# Mutations in a nanobody against an ERCC4 domain-containing protein

Sequence of the target, an ERCC4 domain-containing protein: MLLISKKKGAMTNKYTVIQDTREQDGWFFSPYDRCEGMEVATMNTGDYTIKGYEEVVCIERKASVSELAMNLGRKKGPFQNEMERMKSFPFSFLILEFDMEHLLKYPEGSRVPNKSRSKVKVTGKYLLKCLMEFQIWYETKILFCGNKQNAFLVCNSIFKRLAELFNEESDDKKGYDRLDF

Starting nanobody, numbered sequentially along the chain: EVQVVESGGGLVQPGGSLRLSCAASGFSSTKRIILMAWYRQAPGNQHERVAIILYNGMAFYRDSVKGRFTISRDNAKNTGYLQMNSLKSEDTAVYYCATVIGDIYDARDHKRYWGQGTQVTVSS

In silico complex, binder last:
Amino acid sequence: MLLISKKKGAMTNKYTVIQDTREQDGWFFSPYDRCEGMEVATMNTGDYTIKGYEEVVCIERKASVSELAMNLGRKKGPFQNEMERMKSFPFSFLILEFDMEHLLKYPEGSRVPNKSRSKVKVTGKYLLKCLMEFQIWYETKILFCGNKQNAFLVCNSIFKRLAELFNEESDDKKGYDRLDF
Amino acid sequence: EVQVVESGGGLVQPGGSLRLSCAASGFSSTKRIILMAWYRQAPGNQHERVAIILYNGMAFYRDSVKGRFTISRDNAKNTGYLQMNSLKSEDTAVYYCATVIGDIYDARDHKRYWGQGTQVTVSS
């Protein structure tokens, strides 16, 4: 069913993105349409959020299967602590710039040294197991976006929908523009 | 100068109730409290987020306080409240109010302000 929004003017649903100071090779949110642009600031949890709603929205980005594998190997403690902190956010997402096929093939096509104890135990099936455990125990929403461009589009769509939700009057809630990314 | 002031803390027996207030002042009448959040910190622990209320009235709670705590706000008075019922010893902490103040429709000017904290002690 197509729901048609009656929203007028981009000003009612505008948002400013905050990128964490430690994020490298991340997404770039330029001023366009409802996005006011991006500011860089130190964040305690996650890589991206909406300015003013830092207690409510938390986006964690993983650029590659190798990055995730390192987090679940040598950096497992810090990564688990990050996921636990993300549980306290009403809207938290783990956005992956790869698909499940790429995940399940790991370490195929990587340059992982043979018989490394930390590397030998981290396979695609193990990574999937850990991600599902995080979904169950930390309730973080996990999205396989396939590539960087699609991950950005998904994140931006999430921000647009949240901006609409946060600015809506409780008595005036109507259908959403389901075609608007 | 923007000021955020908490009040309503105190000593209460287990099962009792307290009502915390968070009053914000010192900003232009064209600005609003976009978001108000209550945090608490017990000795030796990190801050933890307890409850959040948005300008439109949407509220969110930490699991351990759901059903016992209710957050509300009075936009005309620039004041928010945390009603704490069925208090337990583990609720003992300093409670802090954080507010985001700015224009509802222009997030670029949103700024966060913290209160000084108010002590809540639940003890026999």
């Amino acid at each position: 069913m197509l729901l048609i929004s009656k929203k007028k003017g981009a000003m009612t649903n505008k948002y400013t993105v905050i990128q964490d100071t430690r994020e490298q090779d991340g997404w770039f949110f330029s001023p366009y349409d409802r996005c006011e642009g991006m500011e860089v600031a130190t964040m305690n949890t996650g890589d991206y959020t909406i300015k003013g709603y830092e207690e409510v929205v938390c986006i964690e980005r993983k650029a590659s299967v190798s990055e995730l594998a390192m987090n679940l190997g040598r950096k497992k403690g810090p990564f688990q602590n990050e996921m636990e902190r993300m549980k306290s956010f009403p809207f938290s997402f783990l956005i992956l710039e790869f698909d499940m096929e790429h995940l399940l093939k790991y370490p195929e096509g990587s340059r992982v040294p043979n018989k490394s104890r930390s590397k030998v135990k981290v396979t695609g099936k193990y990574l999937l197991k850990c991600l599902m455990e995080f979904q169950i125990w930390y309730e973080t929403k996990i999205l396989f976006c396939g590539n960087k461009q699609n991950a950005f589009l998904v994140c931006n769509s999430i921000f647009k929908r949240l901006a609409e939700l946060f600015n809506e009057e409780s008595d005036d809630k109507k259908g959403y523009d389901r075609l608007d990314f | 100068e923007v000021q955020v002031v908490e009040s309503g803390g105190g000593l209460v027996q287990p099962g009792g109730s307290l009502r915390l207030s968070c009053a914000a002042s010192g900003f232009s009448s064209t600005k609003r409290i976009i978001l108000m959040a209550w945090y608490r910190q017990a000795p030796g622990n990190q801050h933890e987020r307890v409850a959040i209320i948005l300008y439109n009235g949407m509220a969110f709670y930490r699991d351990s306080v759901k059903g016992r705590f209710t957050i509300s706000r009075d936009n005309a008075k620039n004041t928010g409240y945390l009603q704490m019922n069925s208090l337990k010893s583990e609720d003992t902490a300093v409670y802090y109010c954080a507010t985001v103040i700015g224009d509802i429709y222009d997030a670029r000017d949103h700024k966060r302000y913290w209160g000084q904290g108010t002590q809540v002690t639940v003890s026999s």

All structures and outcomes here are computed rather than measured, and come from evaluating the interfaces of predicted complexes.

## Round 1: H110T

The CDR3 mutation H110T ranks far lower than the starting design, which remains the incumbent. The histidine only grazes target K51 and G52, yet the threonine variant cannot be placed reliably on the target. Such light contacts do not explain so large a loss.

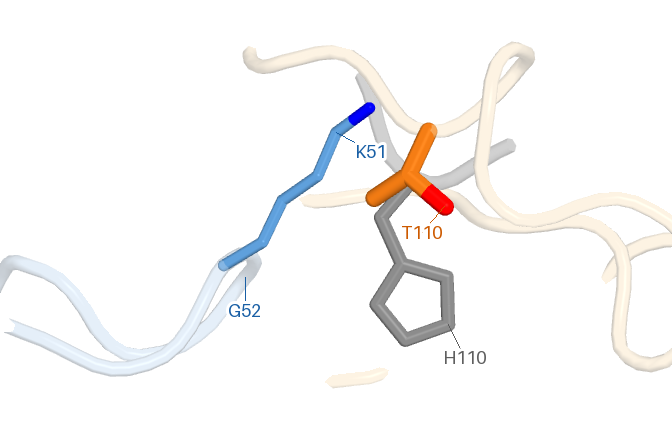
H110T overlaid on the earlier pose near target K51 and G52, with the old side chain gray, the new one orange and target residues blue. Here and below, any dashes link polar atoms that lie close in one sampled model; the discussion ignores those that don't recur across predictions.

## Round 2: Y105L

With Y105L, also in CDR3, the modelled interface deteriorates sharply. The tyrosine rests against target M11 and T12, whereas leucine leaves the binding mode uncertain. The reach and flat face of the aromatic ring probably matter here.

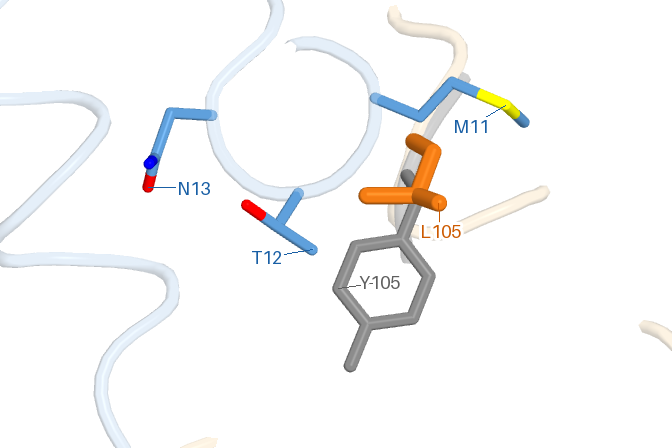
Y105L overlaid on the earlier pose, beside target M11, T12 and N13.

## Round 3: R112K

R112K in CDR3 ranks higher and becomes the incumbent. Arginine forms salt bridges with target E54 and E55, while lysine keeps only the one to E55. Both offer a positive charge to this acidic patch, and the contacts do not reveal why lysine is preferred.

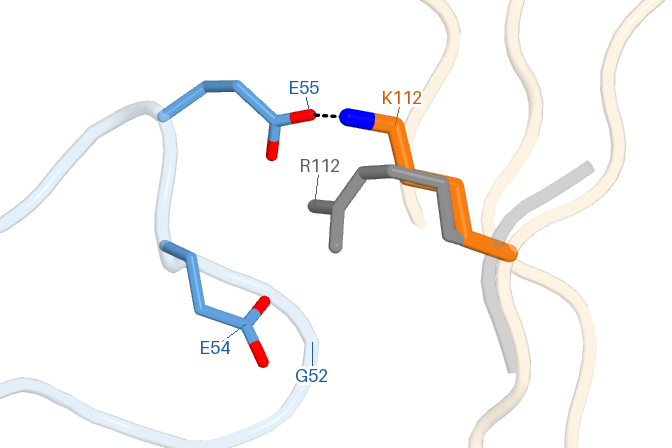
R112K with target G52, E54 and E55.

## Round 4: R108N

The modelled interface deteriorates with R108N. This CDR3 arginine lies against target E36 and hydrogen-bonds through its backbone to target K51; asparagine bonds to target T16 instead. Elsewhere, binder R49 gains a salt bridge and binder N56 loses a hydrogen bond. Removing a long, positive side chain beside the acidic E36 is a plausible cost.

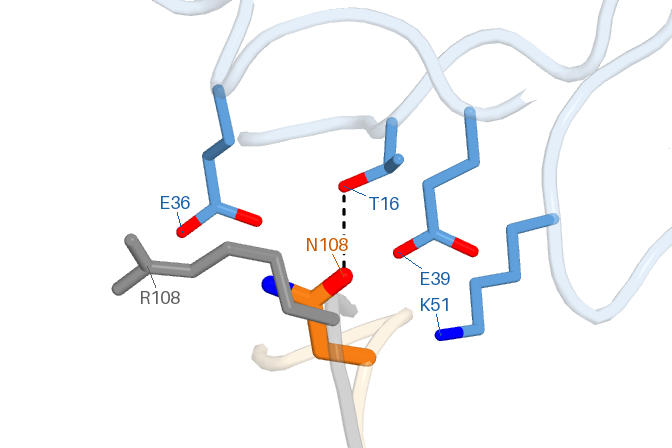
R108N with target T16, E36, E39 and K51.

## Round 5: L35H

L35H, in CDR1, ranks far lower than the incumbent. Leucine sits against target Y53, and histidine yields no dependable arrangement of the complex. A polar ring seems a poor substitute for an aliphatic side chain on this aromatic surface.

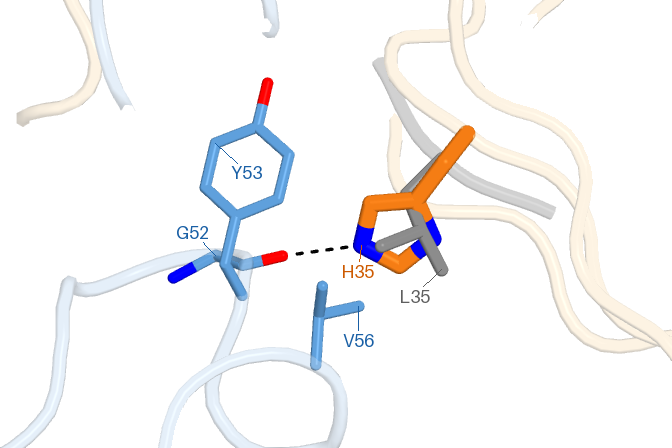
L35H with target G52, Y53 and V56.

## Round 6: N56S

In CDR2, N56S ranks lower. Asparagine hydrogen-bonds to the backbone of target L165, F166 and E168, and through its own backbone to target S170. Serine merely brushes F166, E168 and S170, apparently too short to maintain the network.

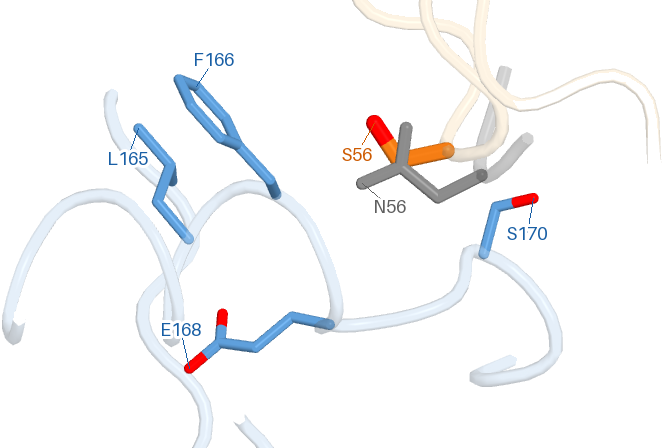
N56S with target L165, F166, E168 and S170.

## Round 7: L35N

L35N makes the modelled interface deteriorate severely. With the leucine that meets target Y53 replaced, the prediction again fails to settle on a binding mode. Asparagine is close to leucine in size, so polarity is the likelier problem.

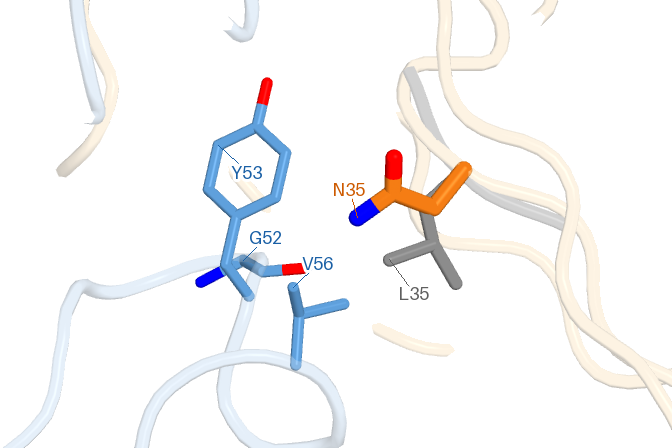
L35N overlaid on the earlier pose, near target G52, Y53 and V56.

## Round 8: M58V

The CDR2 variant M58V ranks lower. Methionine reaches target L165, but valine makes no lasting contact, presumably because it is shorter. A new salt bridge from binder R49 to target E55 and contact between binder H110 and target G52 do not compensate.

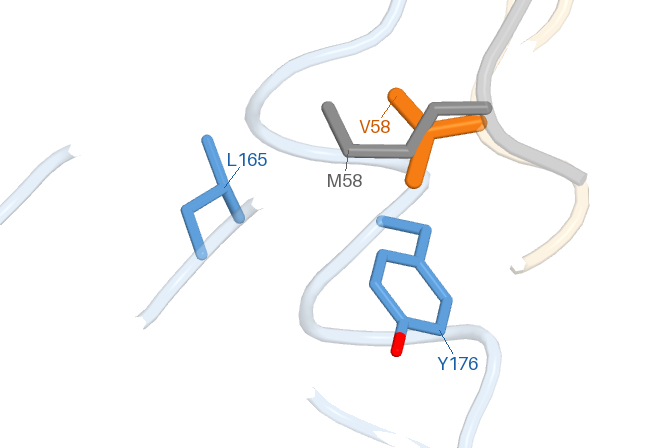
M58V with target L165 and Y176.

## Round 9: F60I

With F60I in CDR2, the design ranks much lower. Phenylalanine lies against target P90 and F91, whereas the isoleucine variant has no trustworthy placement. Aromatic rings pair well with proline and with one another, which suggests that hydrophobicity alone is insufficient.

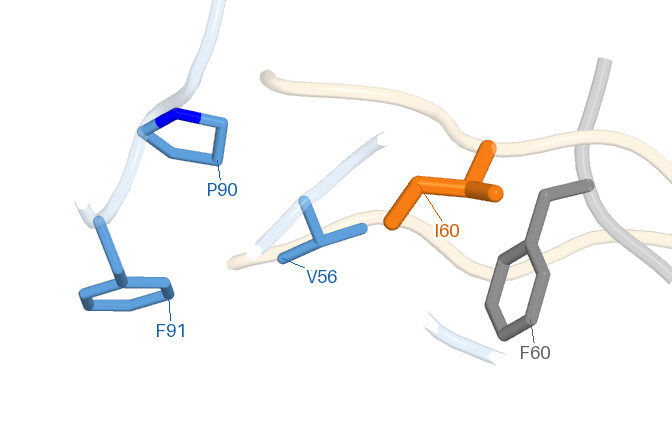
F60I with target V56, P90 and F91.

## Round 10: R108L

R108L ranks lower than the incumbent. Leucine preserves the backbone hydrogen bond to target K51 but gives up arginine's contact with target E36. A polar and a nonpolar replacement now share that loss, pointing to a preference for arginine's length or charge.

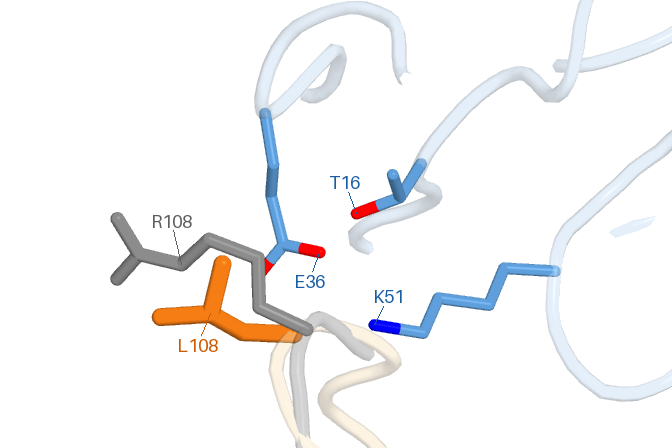
R108L with target T16, E36 and K51.

## Round 11: N56L

The modelled interface improves with N56L, which joins R112K in the incumbent. Asparagine's hydrogen bonds give way to leucine packing against target N167, E168 and E169. Binder I34 also gains contact with target G52, and binder R49 a salt bridge to target E55. Set beside serine, this suggests that the hydrogen bonds are dispensable if enough packing replaces them.

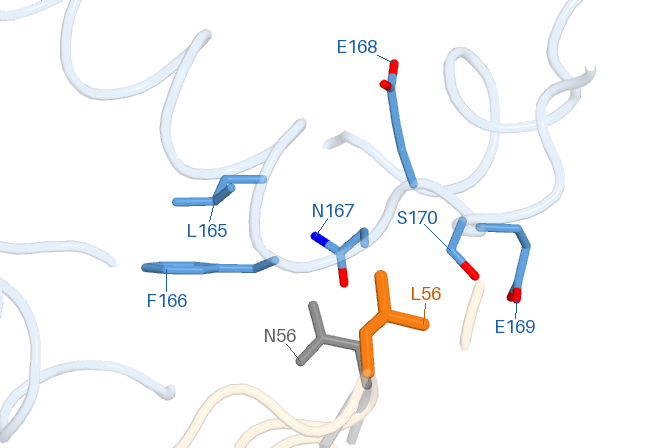
N56L with the target segment from L165 to S170.

## Round 12: F60I

Applied to the new incumbent, F60I again ranks far lower. Without the ring that meets target P90 and F91, the complex is poorly defined. Leucine at binder position 56 evidently does not relieve the dependence on this phenylalanine.

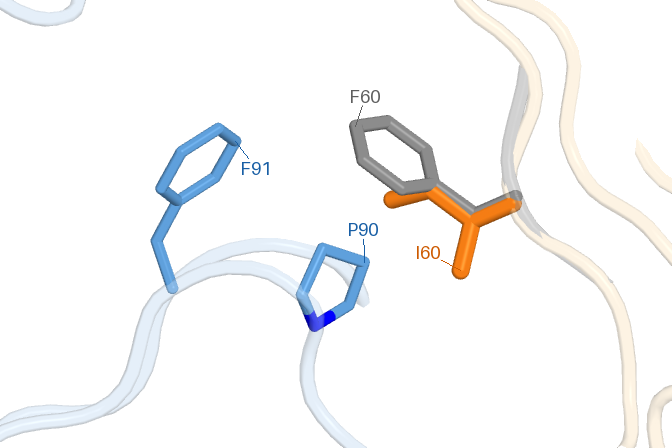
F60I overlaid on the earlier pose, beside target P90 and F91.

## Round 13: A107W

A107W in CDR3 causes the modelled interface to deteriorate greatly. Alanine nestles against target Y15 while its backbone hydrogen-bonds to target E36. Tryptophan leaves the nanobody's position in doubt, probably because the indole is too large for this close approach.

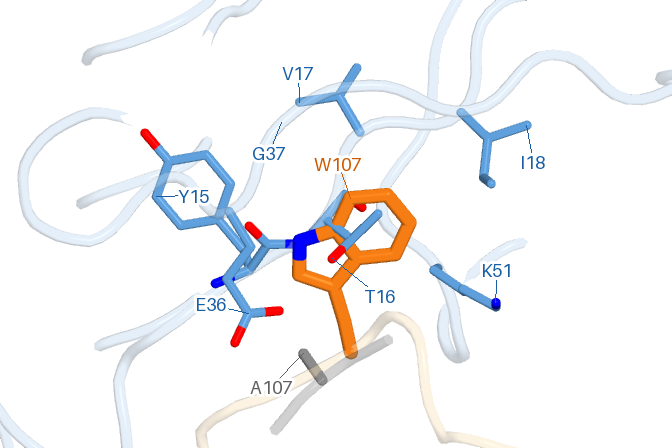
A107W overlaid on the earlier pose, near target Y15, T16, E36 and K51.

## Round 14: L56D

L56D ranks far lower. Leucine lies along target N167, E168 and E169, whereas aspartate gives no reliable complex. Since the similarly shaped asparagine is tolerated, repulsion from the two glutamates is a likely cause.

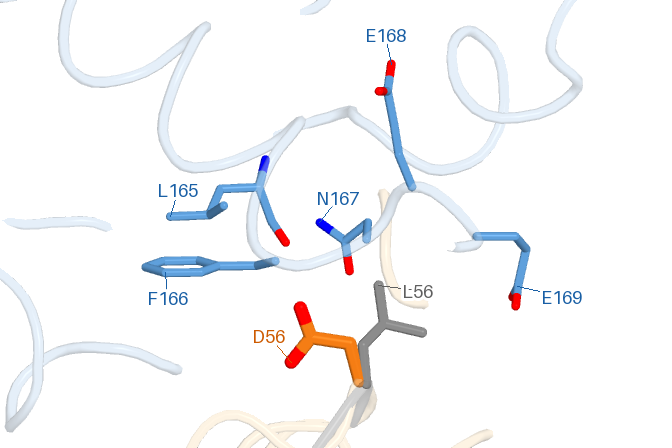
L56D overlaid on the earlier pose, beside target residues L165 to E169.

## Round 15: I34T

With I34T in CDR1, the modelled interface improves, and the mutation is carried forward. Isoleucine touches target G52 and Y53; threonine retains only Y53, while binder H110 gains contact with target K51. A smaller, more polar branched residue may let the loops settle differently, though the contacts offer no firm explanation.

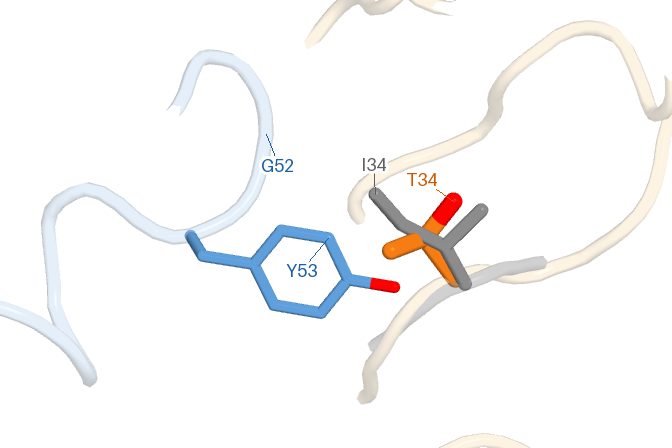
I34T with target G52 and Y53.

## Round 16: A107W

On the incumbent carrying I34T, A107W still ranks much lower. Alanine contacts target K14 and Y15, whereas tryptophan keeps K14 and exchanges Y15 for target Y53 and N167. Its backbone bond to target E36 survives, but binder R108 rearranges its hydrogen bonding to E36 and binder H110 loses target K51. The added bulk appears to disturb the rest of CDR3.

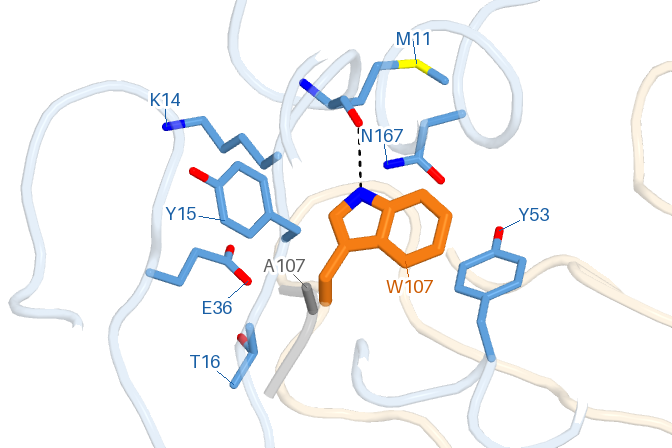
A107W with target K14, Y15, E36, Y53 and N167.

## Round 17: L35H

When L35H is repeated on this incumbent, the modelled interface deteriorates steeply. Histidine keeps leucine's contact with target Y53 and adds target V56. However, binder I52 loses V56, and the backbones of binder A107 and R108 lose their bonds to target E36. The polar ring seems to fit only at the expense of other interactions.

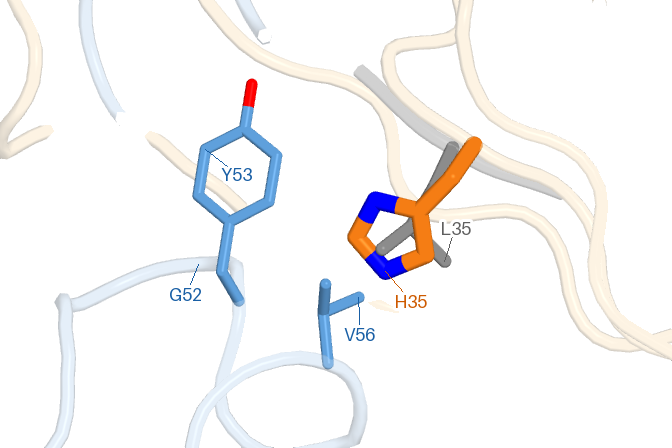
L35H beside target G52, Y53 and V56.

## Round 18: R32K

The CDR1 mutation R32K ranks lower, leaving the incumbent in place. Arginine hydrogen-bonds to target N167, while lysine finds no consistent partner. Target Y53 also loses binder T34 and gains binder L54. As charge is unchanged, the reach and bonding geometry of the guanidinium group probably account for the difference.

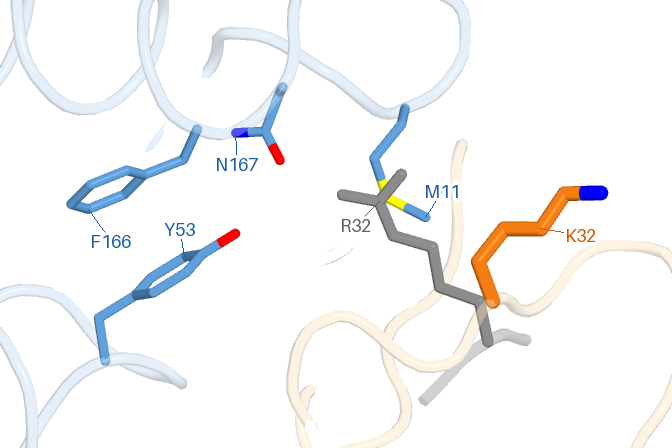
R32K with target M11, Y53, F166 and N167.

## I34T, N56L and R112K together

The best design carries I34T, N56L and R112K. It ranks far higher than the start, and its interface is predicted with confidence.

Final sequence: EVQVVESGGGLVQPGGSLRLSCAASGFSSTKRITLMAWYRQAPGNQHERVAIILYLGMAFYRDSVKGRFTISRDNAKNTGYLQMNSLKSEDTAVYYCATVIGDIYDARDHKKYWGQGTQVTVSS

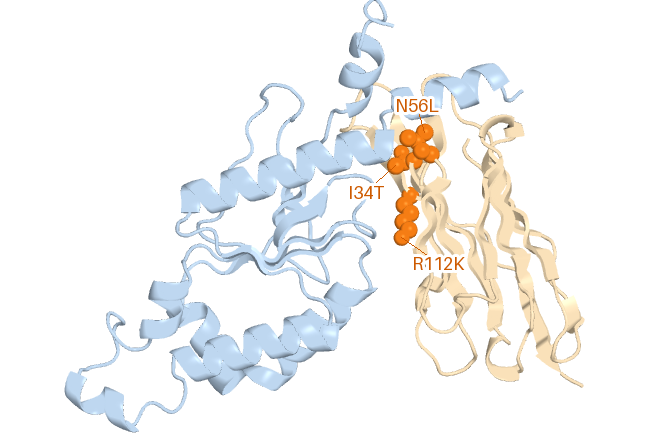
The final complex, with the target pale blue, the binder pale orange and the side chains of T34, L56 and K112 as orange spheres.

The predictions favor a binder with a largely hydrophobic face. Binder L35 meets target Y53, I52 meets V56, L54 meets F166 and the long M58 reaches L165. Aromatic rings are preferred at binder F60, against target P90 and F91, and at binder Y105, against target M11. Of the residues tried, leucine best suits binder position 56 and threonine position 34, while alanine is favored at 107 and histidine at 110.

Positive side chains supply much of the polar contact. Binder R49 and K112 form salt bridges with target E55, which also hydrogen-bonds to binder Y39. Binder R108 pairs with target E36, and binder R32 bonds to target N167.

In the binder, the predictions disfavor polar residues at 35, negative charge or a very short side chain at 56, bulk at 107, loss of the rings at 60, 105 and 110, and shorter replacements at 32, 58 and 108.